# Changing an antibody Fv against mouse acyl-coenzyme A thioesterase 11

The starting design was an antibody Fv with no reliably predicted position on its target, a HotDog ACOT-type domain of mouse acyl-coenzyme A thioesterase 11. All structures and outcomes described here were computed, and none was measured in an experiment.

Target sequence: NPTEVQMSQLVLPCHTNHRGELSIGQLLKWIDTTACLSAERHAGCPCVTASMDDIYFDHTISVGQVVNIKAKVNRAFNSSMEVGIQVVSEDLCSEKQWSVCKALATFVAHREL

Starting design: VH: QVQLQESGPGLVKPSETLSLTCTVSGFPVILSQWHWVRQAPGKGLEWLGVINFLGGTYYNTPFTSRLTISVDTSKNQFSLKLSSVTAADTAVYYCARLIRLALDHWGQGTLVTVSS VL: EIVLTQSPDFQSVTPKEKVTITCRASQSVETKLHWYQQKPDQSPKLLIKHASTLQSGIPSRFSGSGSGTDFTLTINSLEAEDAATYYCQQSASLLDTFGQGTKLEIK

Computed backbone of the complex, before any changes:
């Protein structure tokens, strides 16, 4: 899929709450960024988030784990795109992976930039 | 169960700022997008604006200079401020949650009257 | 600026009849068109999302159809409790808009 974008982020202490867990706000920023790039690759212009849905986190993510985010355009319309997102966490030492969340976003092309 | 409740003064003087708060229970405010909609007496629904989970806002064109929507994640609330009000701003104000582009939960609404 | 025009503005109807309300968009909104019911002195309630998907808890006598610019809300076998004002709303633009509303009354 030519619109697929993948992002990997190492969770550092600056990304976490007081318990050493990745904050929801930080994870949402990474998800939005990855999804937006997928939409922009499709549209060929800047895009903005119109909706982000079905966000449910199955697992917490700790310092030292890697967050892998994949996003791709599932459907495209004249100026909007539906983007599917998958989030997987990974412990590099044990090589274990966990599905953290699947989300669905809608982006709108913003051509005045 | 998700519940939304508007609160704020029911009477505002002309030229002052209308300020309302929507308290969200049963759902984290950071995980969705939140809308304000109003309805003047005897009139239809008028969309005012939205705040997304990243704090980005989009306002209906007539309100861009007067409207501010904000979120307070620690209180699980979002708020509306409308400056320089006139009698034309008298309306019932609703807060609502966006899910999959539709407004699936609405508050009860609160009447705000702009009068001397 | 996407304008939604509903028809009719008002309709007086007999129980058990089929009622059809239309919503026309000034430009294509694809299927991003939603229907709300507002009973007197109550908040709006989501009925139909994405043109044709019935919201959970809504009676099956309600249905929606359409795509692009022309949309229809249908109430099969109207009941007295369906007396309300109905609004369409588009979410294809970042600036949402509502139709002007269609008021249904029972004869």
């Amino acid at each position: 899929n030519p619109t697929e974008v993948q992002m990997s982020q190492l969770v550092l202490p600056c990304h976490t709450n007081h318990r050493g867990e990745l904050s929801i706000g930080q994870l949402l920023k990474w998800i939005d960024t990855t999804a937006c790039l997928s939409a922009e690759r499709h549209a060929g212009c800047p895009c903005v988030t119109a909706s982000m849905d079905d966000i449910y986190f199955d697992h917490t993510i700790s310092v030292g784990q890697v967050v892998n985010i994949k996003a791709k355009v599932n459907r495209a319309f004249n100026s909007s795109m539906e983007v599917g997102i998958q989030v997987v966490s990974e412990d590099l030492c044990s090589e274990k992976q966990w599905s953290v969340c699947k989300a669905l976003a809608t982006f709108v092309a913003h051509r005045e930039l | 169960q998700v519940q939304l409740q508007e609160s704020g003064p029911g009477l505002v003087k002309p030229s002052e700022t209308l300020s309302l708060t929507c308290t969200v229970s049963g759902f984290p405010v950071i995980l969705s997008q939140w809308h304000w909609v109003r309805q003047a007496p005897g009139k239809g629904l008028e969309w005012l604006g939205v705040i997304n989970f990243l704090g980005g806002t989009y306002y209906n064109t007539p309100f861009t200079s007067r409207l501010t929507i904000s979120v307070d994640t620690s209180k699980n609330q979002f708020s509306l401020k409308l400056s320089s009000v006139t009698a034309a701003d008298t309306a019932v104000y609703y807060c609502a949650r966006l899910i999959r582009l539709a407004l699936d939960h609405w508050g009860q609404g609160t009447l705000v009257t702009v009068s001397s | 600026e996407i304008v939604l025009t509903q028809s009719p503005d008002f309709q007086s109807v007999t129980p058990k009849e089929k009622v059809t309300i239309t919503c026309r968009a000034s430009q294509s909104v694809e299927t991003k068109l939603h229907w709300y019911q507002q009973k007197p002195d109550q908040s709006p309630k989501l009925l139909i999302k994405h043109a044709s998907t019935l919201q959970s808890g809504i009676p099956s006598r309600f249905s929606g159809s359409g795509s692009g610019t022309d949309f229809t809300l249908t109430i099969n076998s109207l009941e007295a409790e369906d007396a309300a004002t109905y609004y369409c709303q588009q979410s294809a633009s970042l600036l949402d808009t509502f139709g002007q509303g269609t008021k249904l009354e029972i004869k």

HC and LC mark the antibody's heavy and light chains, each numbered sequentially. Residues without a chain label belong to the target.

1. The first step combined HC I30W in CDR-H1 with HC I99R in CDR-H3; neither isoleucine had contacts that could be trusted. Predicted binding was weaker. The Fv still had no settled position, leaving no structural explanation, and the start remained the working design.

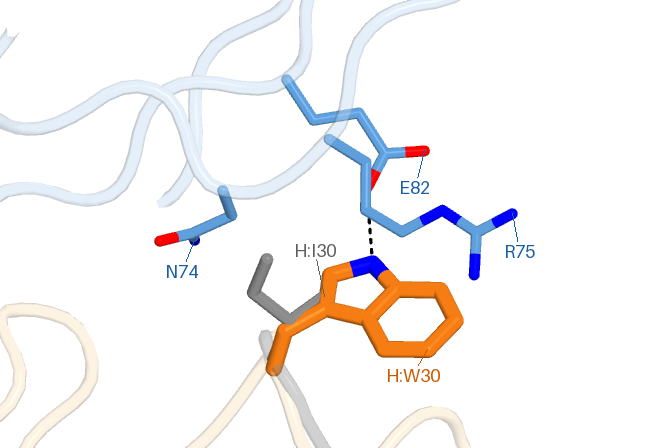
HC I30W near target Asn74, Arg75 and Glu82, with the old binder overlaid on the new pose (old side chain gray, new orange, target blue). In every panel, a dashed line is a polar contact in that particular model; the description keeps to bonds found in a majority of the models.

2. HC Q33H changed a CDR-H1 glutamine whose contacts were likewise uncertain. Predicted binding was far stronger, and this became the working design. The Fv now had a defined pose, with HC His33 lying against the target strand at Thr49, Ala50 and Ser51 and hydrogen bonding to the Ala50 backbone. A flat ring probably settled over these small residues better than a flexible glutamine.

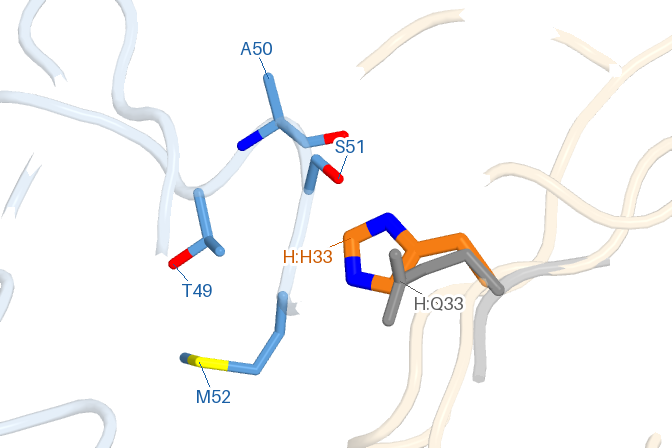
HC Q33H with target Thr49, Ala50, Ser51 and Met52.

3. HC L98E in CDR-H3 came with LC E30D in CDR-L1. HC Leu98 had rested on Ser51, while LC Glu30 had touched Phe77 and Asn78 and hydrogen bonded to the backbone of Asn78 and Ser79. The pair was predicted to destabilize the complex greatly and was dropped. The Fv could no longer be placed reliably, perhaps because burying a charge where leucine had sat was costly, though this step did not separate the changes.

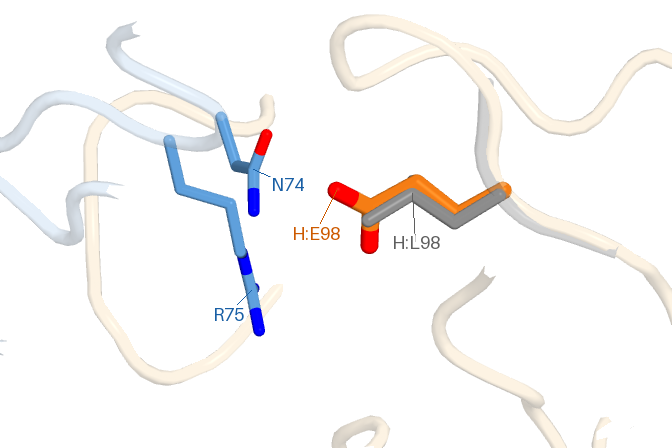
HC L98E near target Asn74 and Arg75, with the old binder overlaid on the new pose.

4. HC H33F replaced the histidine that covered Thr49, Ala50 and Ser51 and bonded to the Ala50 backbone. The change was expected to help and was kept. HC Phe33 covered the same residues without the hydrogen bond, suggesting that ring packing mattered more here than polarity. The gain came despite lost contacts between HC Phe53 and Leu28, HC Leu101 and Ser51, and LC Glu30 and Asn78.

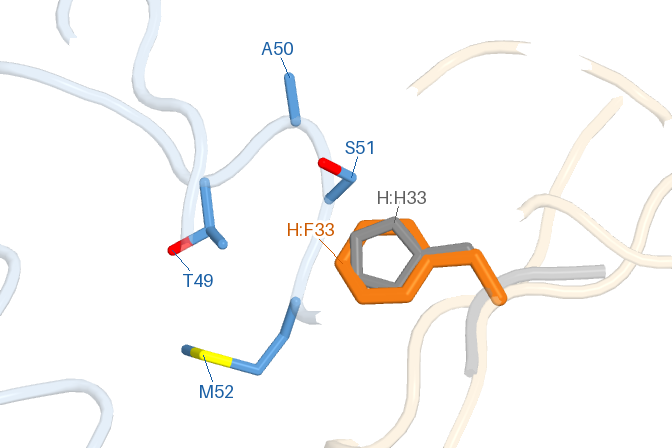
HC H33F with target Thr49, Ala50, Ser51 and Met52.

5. Two CDR-H2 changes followed, HC F53H and HC G56R. HC Phe53 had leaned on Asp32 and Met52, and HC Gly56 had no consistent target contact. Predicted binding was slightly stronger, so both entered the working design. HC His53 touched Leu28, Thr49 and Met52 and hydrogen bonded to Asp32, HC Arg56 found no steady partner, and LC Leu94 left Ala50. Histidine plausibly suited this partly greasy, partly acidic patch, but neither change could take the credit alone.

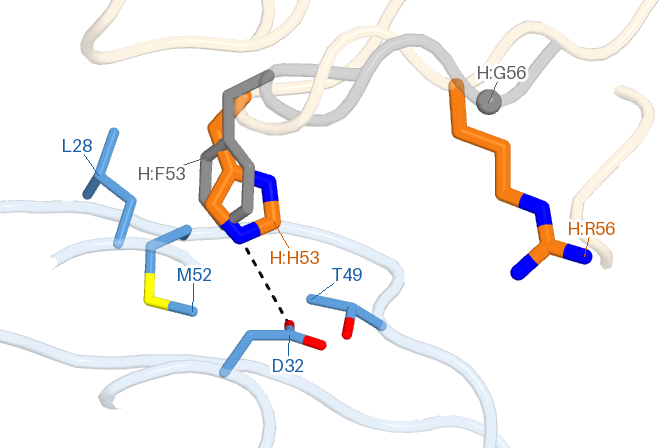
HC F53H and HC G56R with target Leu28, Asp32, Thr49 and Met52.

6. HC I99V trimmed a CDR-H3 residue that only grazed Asp53. Predicted binding was about the same, and the isoleucine stayed. Valine grazed Asp53 too, so the missing methyl group probably contributed little. Elsewhere, HC Arg100 reached Leu104, while LC Glu30 lost its bond to Ser80 and approached the like-charged Glu112.

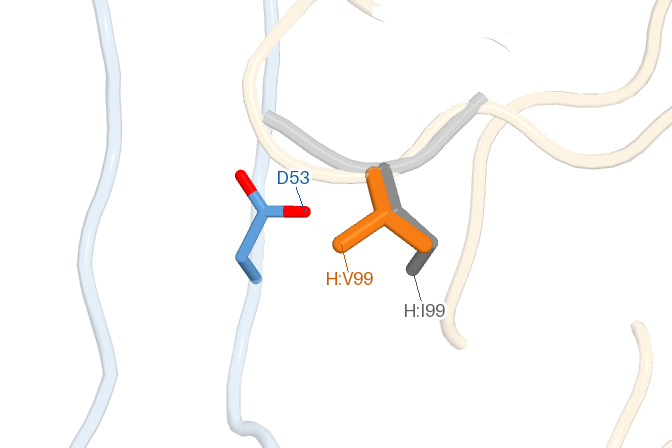
HC I99V with target Asp53.

7. HC L101G in CDR-H3 was paired with LC E30D. The leucine had packed against Ala50 and Thr106; the glutamate had touched Phe77 and Asn78 and hydrogen bonded to Asn78, Ser79 and Ser80. Together they were expected to hurt badly, and neither was kept. No dependable pose remained. Glycine may have emptied a hydrophobic contact and loosened the loop, although the shorter acid could also have contributed.

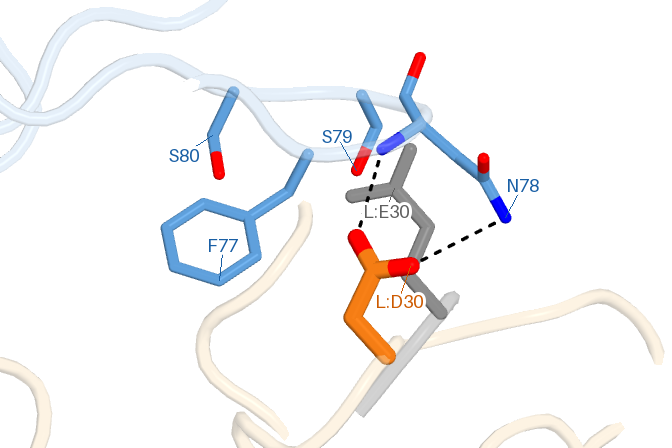
LC E30D with target Phe77, Asn78, Ser79 and Ser80.

8. This step made HC L31F in CDR-H1 and HC H53V. HC Leu31 had sat against Ile55 and Phe57, and HC His53 against Leu28, Thr49 and Met52, bonded to Asp32. Predicted binding hardly moved, and the working design stood. HC Phe31 added Ile24 and Tyr56, and HC Pro28 also met Tyr56, but HC Val53 only brushed Leu28 and Met52, and HC Ile30 lost Leu28. Gains at one site may have offset losses at the other.

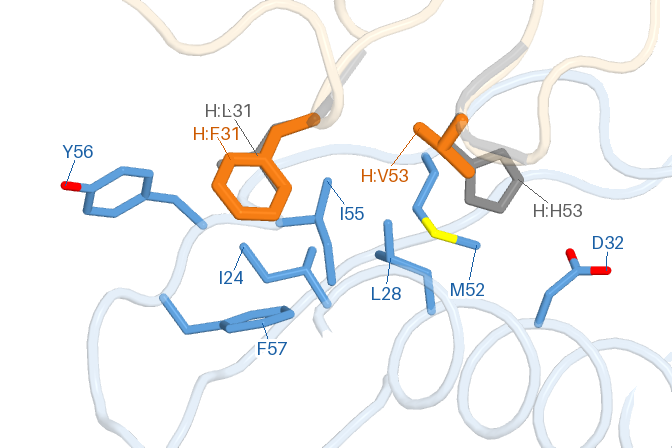
HC L31F and HC H53V with target Ile24, Leu28, Asp32, Met52, Ile55, Tyr56 and Phe57.

9. LC E30D alone shortened the glutamate that engaged the target from Phe77 to Ser80. The change was predicted to be about neutral and was not adopted. Aspartate kept the packing but hydrogen bonded only to Asn78, while LC Lys32 traded its Ser80 bond for contact with Phe77. This tolerance pointed to HC L101G as the main problem in step 7 and, less directly, to HC L98E in step 3.

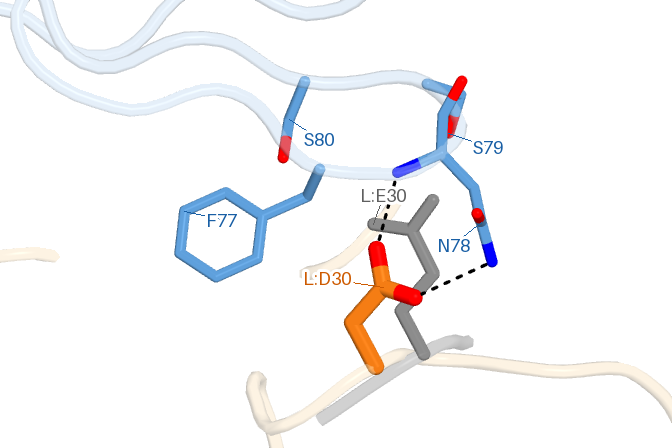
LC E30D with target Phe77, Asn78, Ser79 and Ser80.

10. LC T31I altered a CDR-L1 threonine that skimmed Phe77. Predicted binding was essentially unchanged, so threonine remained. Isoleucine packed more fully against Phe77 and HC Arg100 met Leu104, but LC Glu30 lost its Ser80 bond. The added packing was apparently either minor or cancelled out.

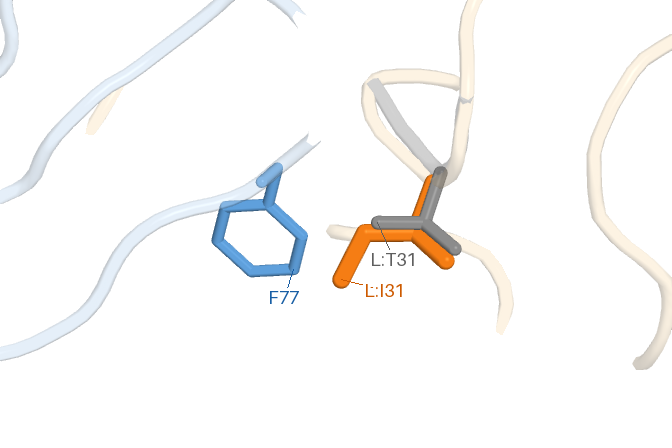
LC T31I with target Phe77.

11. HC L98H put a polar ring in place of the leucine resting on Ser51. It was predicted to destabilize the complex and was discarded. Histidine kept that contact and added a hydrogen bond to Ser51, and HC Arg100 gained contacts including a salt bridge to Glu82. However, HC Leu31 lost Ile55, HC Phe33 lost Thr49 and HC His53 lost Leu28. The ring seemingly disturbed nearby packing more than the new bonds could repay.

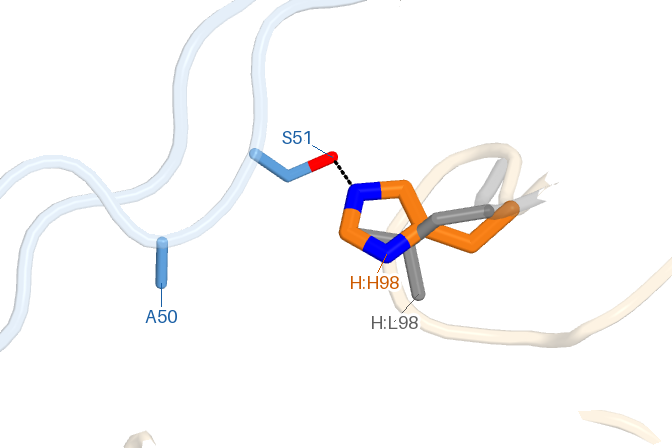
HC L98H with target Ala50 and Ser51.

12. HC I30L was tried with LC L94W in CDR-L3. HC Ile30 had touched Ile24 and Leu28, and LC Leu94 had touched Val48. Predicted binding came out weaker, and both were dropped. HC Leu30 kept the same partners, and LC Trp94 held Val48 while packing against and hydrogen bonding to His110. Yet HC His53 lost Asp32 and Thr49, and HC Leu31 lost Ile55, suggesting that one or both changes had shifted the heavy chain.

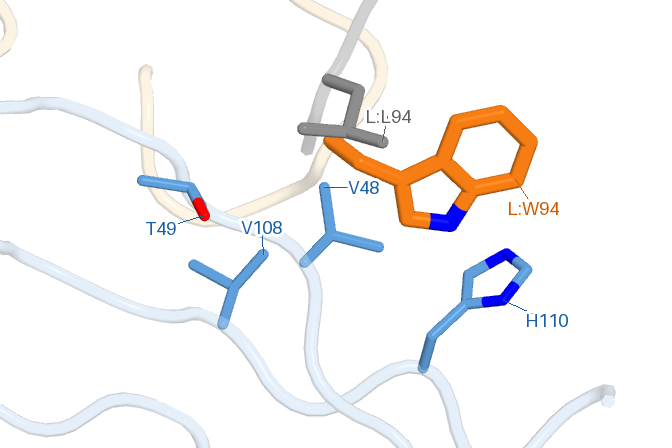
LC L94W with target Val48, Thr49, Val108 and His110.

13. HC H53F restored phenylalanine where histidine had touched Leu28, Thr49 and Met52 and bonded to Asp32. The reversal was expected neither to help nor to hurt, and histidine stayed. Phenylalanine packed against Leu28, Asp32 and Met52, so the hydrogen bond looked dispensable. This also cautioned against assigning the slight gain of step 5 to histidine alone.

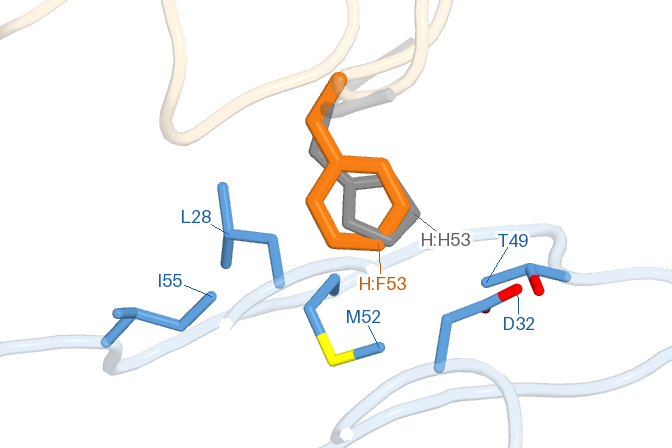
HC H53F with target Leu28, Asp32, Thr49, Met52 and Ile55.

14. HC L31F and HC H53Y replaced the leucine on Ile55 and Phe57 and the histidine bonded to Asp32. The combination was expected to hurt and was set aside. HC Phe31 spread onto Ile24, Leu28 and Tyr56, and HC Tyr53 still bonded to Asp32, but HC Arg100 lost its salt bridge to Asp54. Since HC Phe31 had been tolerated beside valine, two large rings may have crowded this part of the interface.

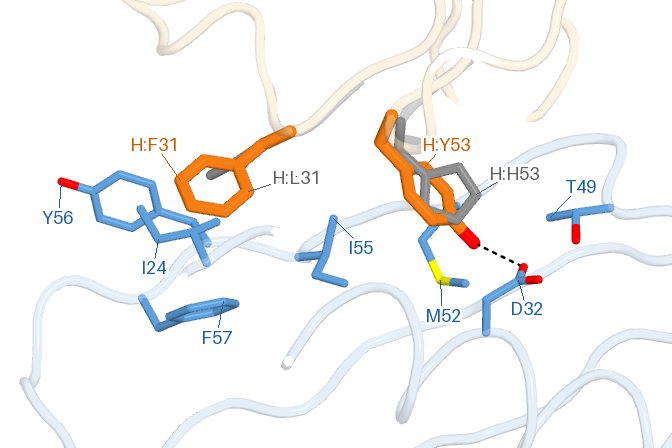
HC L31F and HC H53Y with target Ile24, Asp32, Thr49, Met52, Ile55, Tyr56 and Phe57.

15. LC L94W by itself enlarged the residue lying against Val48. Predicted binding was weaker, and leucine was retained. Tryptophan reached both Val48 and His110, but HC Leu31 lost Ile55 and HC His53 lost Met52. Its bulk probably nudged the heavy chain out of place, which could also account for step 12.

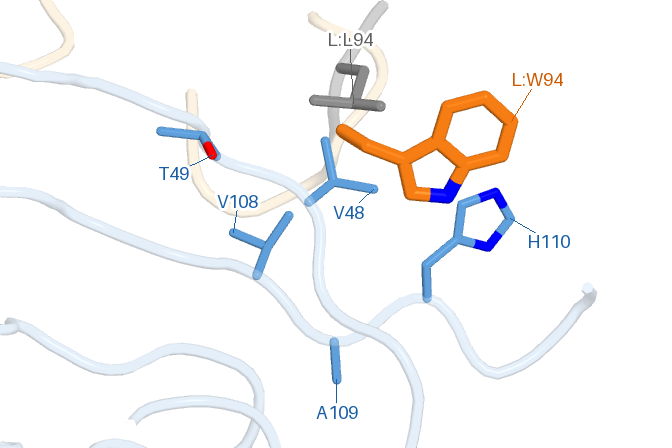
LC L94W with target Val48, Thr49, Val108, Ala109 and His110.

16. HC H53S removed the ring that touched Leu28, Thr49 and Met52 and bonded to Asp32. This was predicted to destabilize the complex and was not carried forward. Serine scarcely reached Leu28, and LC Glu30 lost its Ser80 bond. Lost packing was the likely cost; the small valine of step 8 may have escaped it because HC Phe31 supplied extra contact.

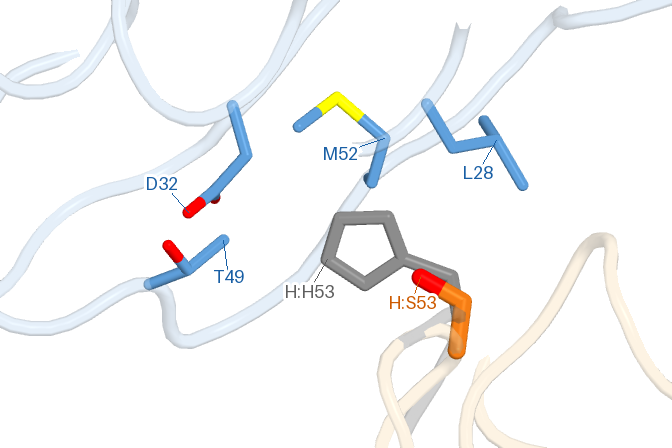
HC H53S with target Leu28, Asp32, Thr49 and Met52.

17. HC L98G took away the side chain resting on Ser51. Predicted binding was far weaker, and the change was rejected. Glycine only grazed Asp53, HC Phe33 lost Thr49 and HC Leu101 lost Thr106, although LC Leu94 picked up Ala50. Together with the glutamate and histidine results, this suggested that HC Leu98 was a nonpolar support for its neighbours, worth more than its own target contact implied.

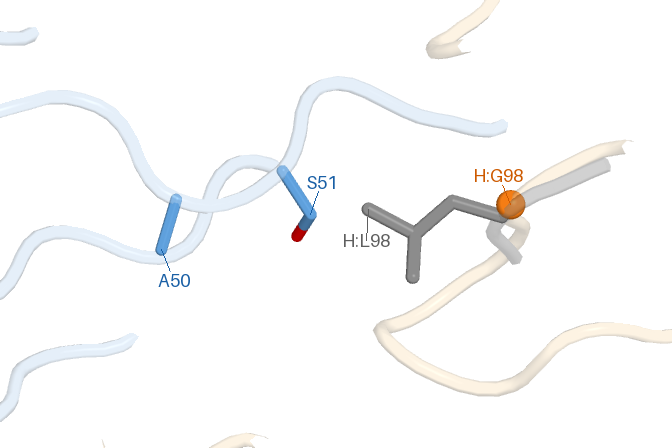
HC L98G with target Ala50 and Ser51.

The best design was the one from step 5, carrying HC Q33F, F53H and G56R relative to the start. Its predicted binding was far stronger than the starting design's, and its interface was modelled with confidence.

Final design: VH: QVQLQESGPGLVKPSETLSLTCTVSGFPVILSFWHWVRQAPGKGLEWLGVINHLGRTYYNTPFTSRLTISVDTSKNQFSLKLSSVTAADTAVYYCARLIRLALDHWGQGTLVTVSS VL: EIVLTQSPDFQSVTPKEKVTITCRASQSVETKLHWYQQKPDQSPKLLIKHASTLQSGIPSRFSGSGSGTDFTLTINSLEAEDAATYYCQQSASLLDTFGQGTKLEIK

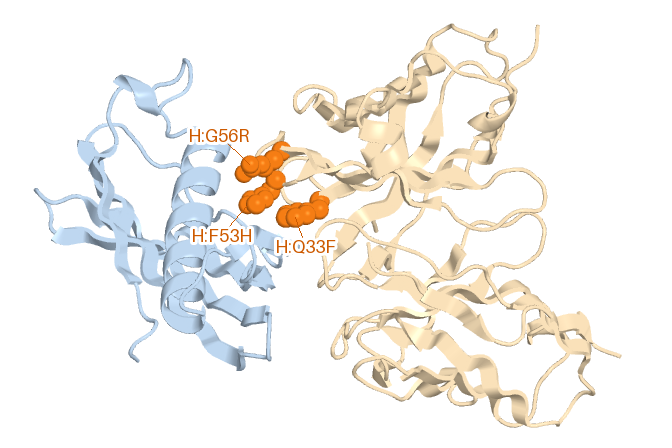
The final complex, with the target pale blue, the binder pale orange and side chains that differ from the start as orange spheres.

Above all, the predictions favored a ring at HC 33 over the target strand from Thr49 to Met52, with phenylalanine ahead of histidine. They also favored leucine at HC 98 against Ser51 and, by inference, at HC 101 against Ala50 and Thr106. Either histidine or phenylalanine served at HC 53, beside Leu28, Asp32 and Met52, and either acid served at LC 30, beside Phe77 and Asn78.

Around that core, HC Ile30 and HC Leu54 lay against the target helix bearing Leu28, HC Leu31 covered Ile55 and Phe57, HC Arg100 paired with Asp54, and LC Lys32 bonded to Ser80, though none of these was changed alone. The predictions disfavored glycine at HC 98 or HC 101, polar replacements at HC 98, serine at HC 53, tryptophan at LC 94, and HC Phe31 combined with HC Tyr53. Added bulk or hydrogen bonds tended not to pay when they cost existing contacts elsewhere.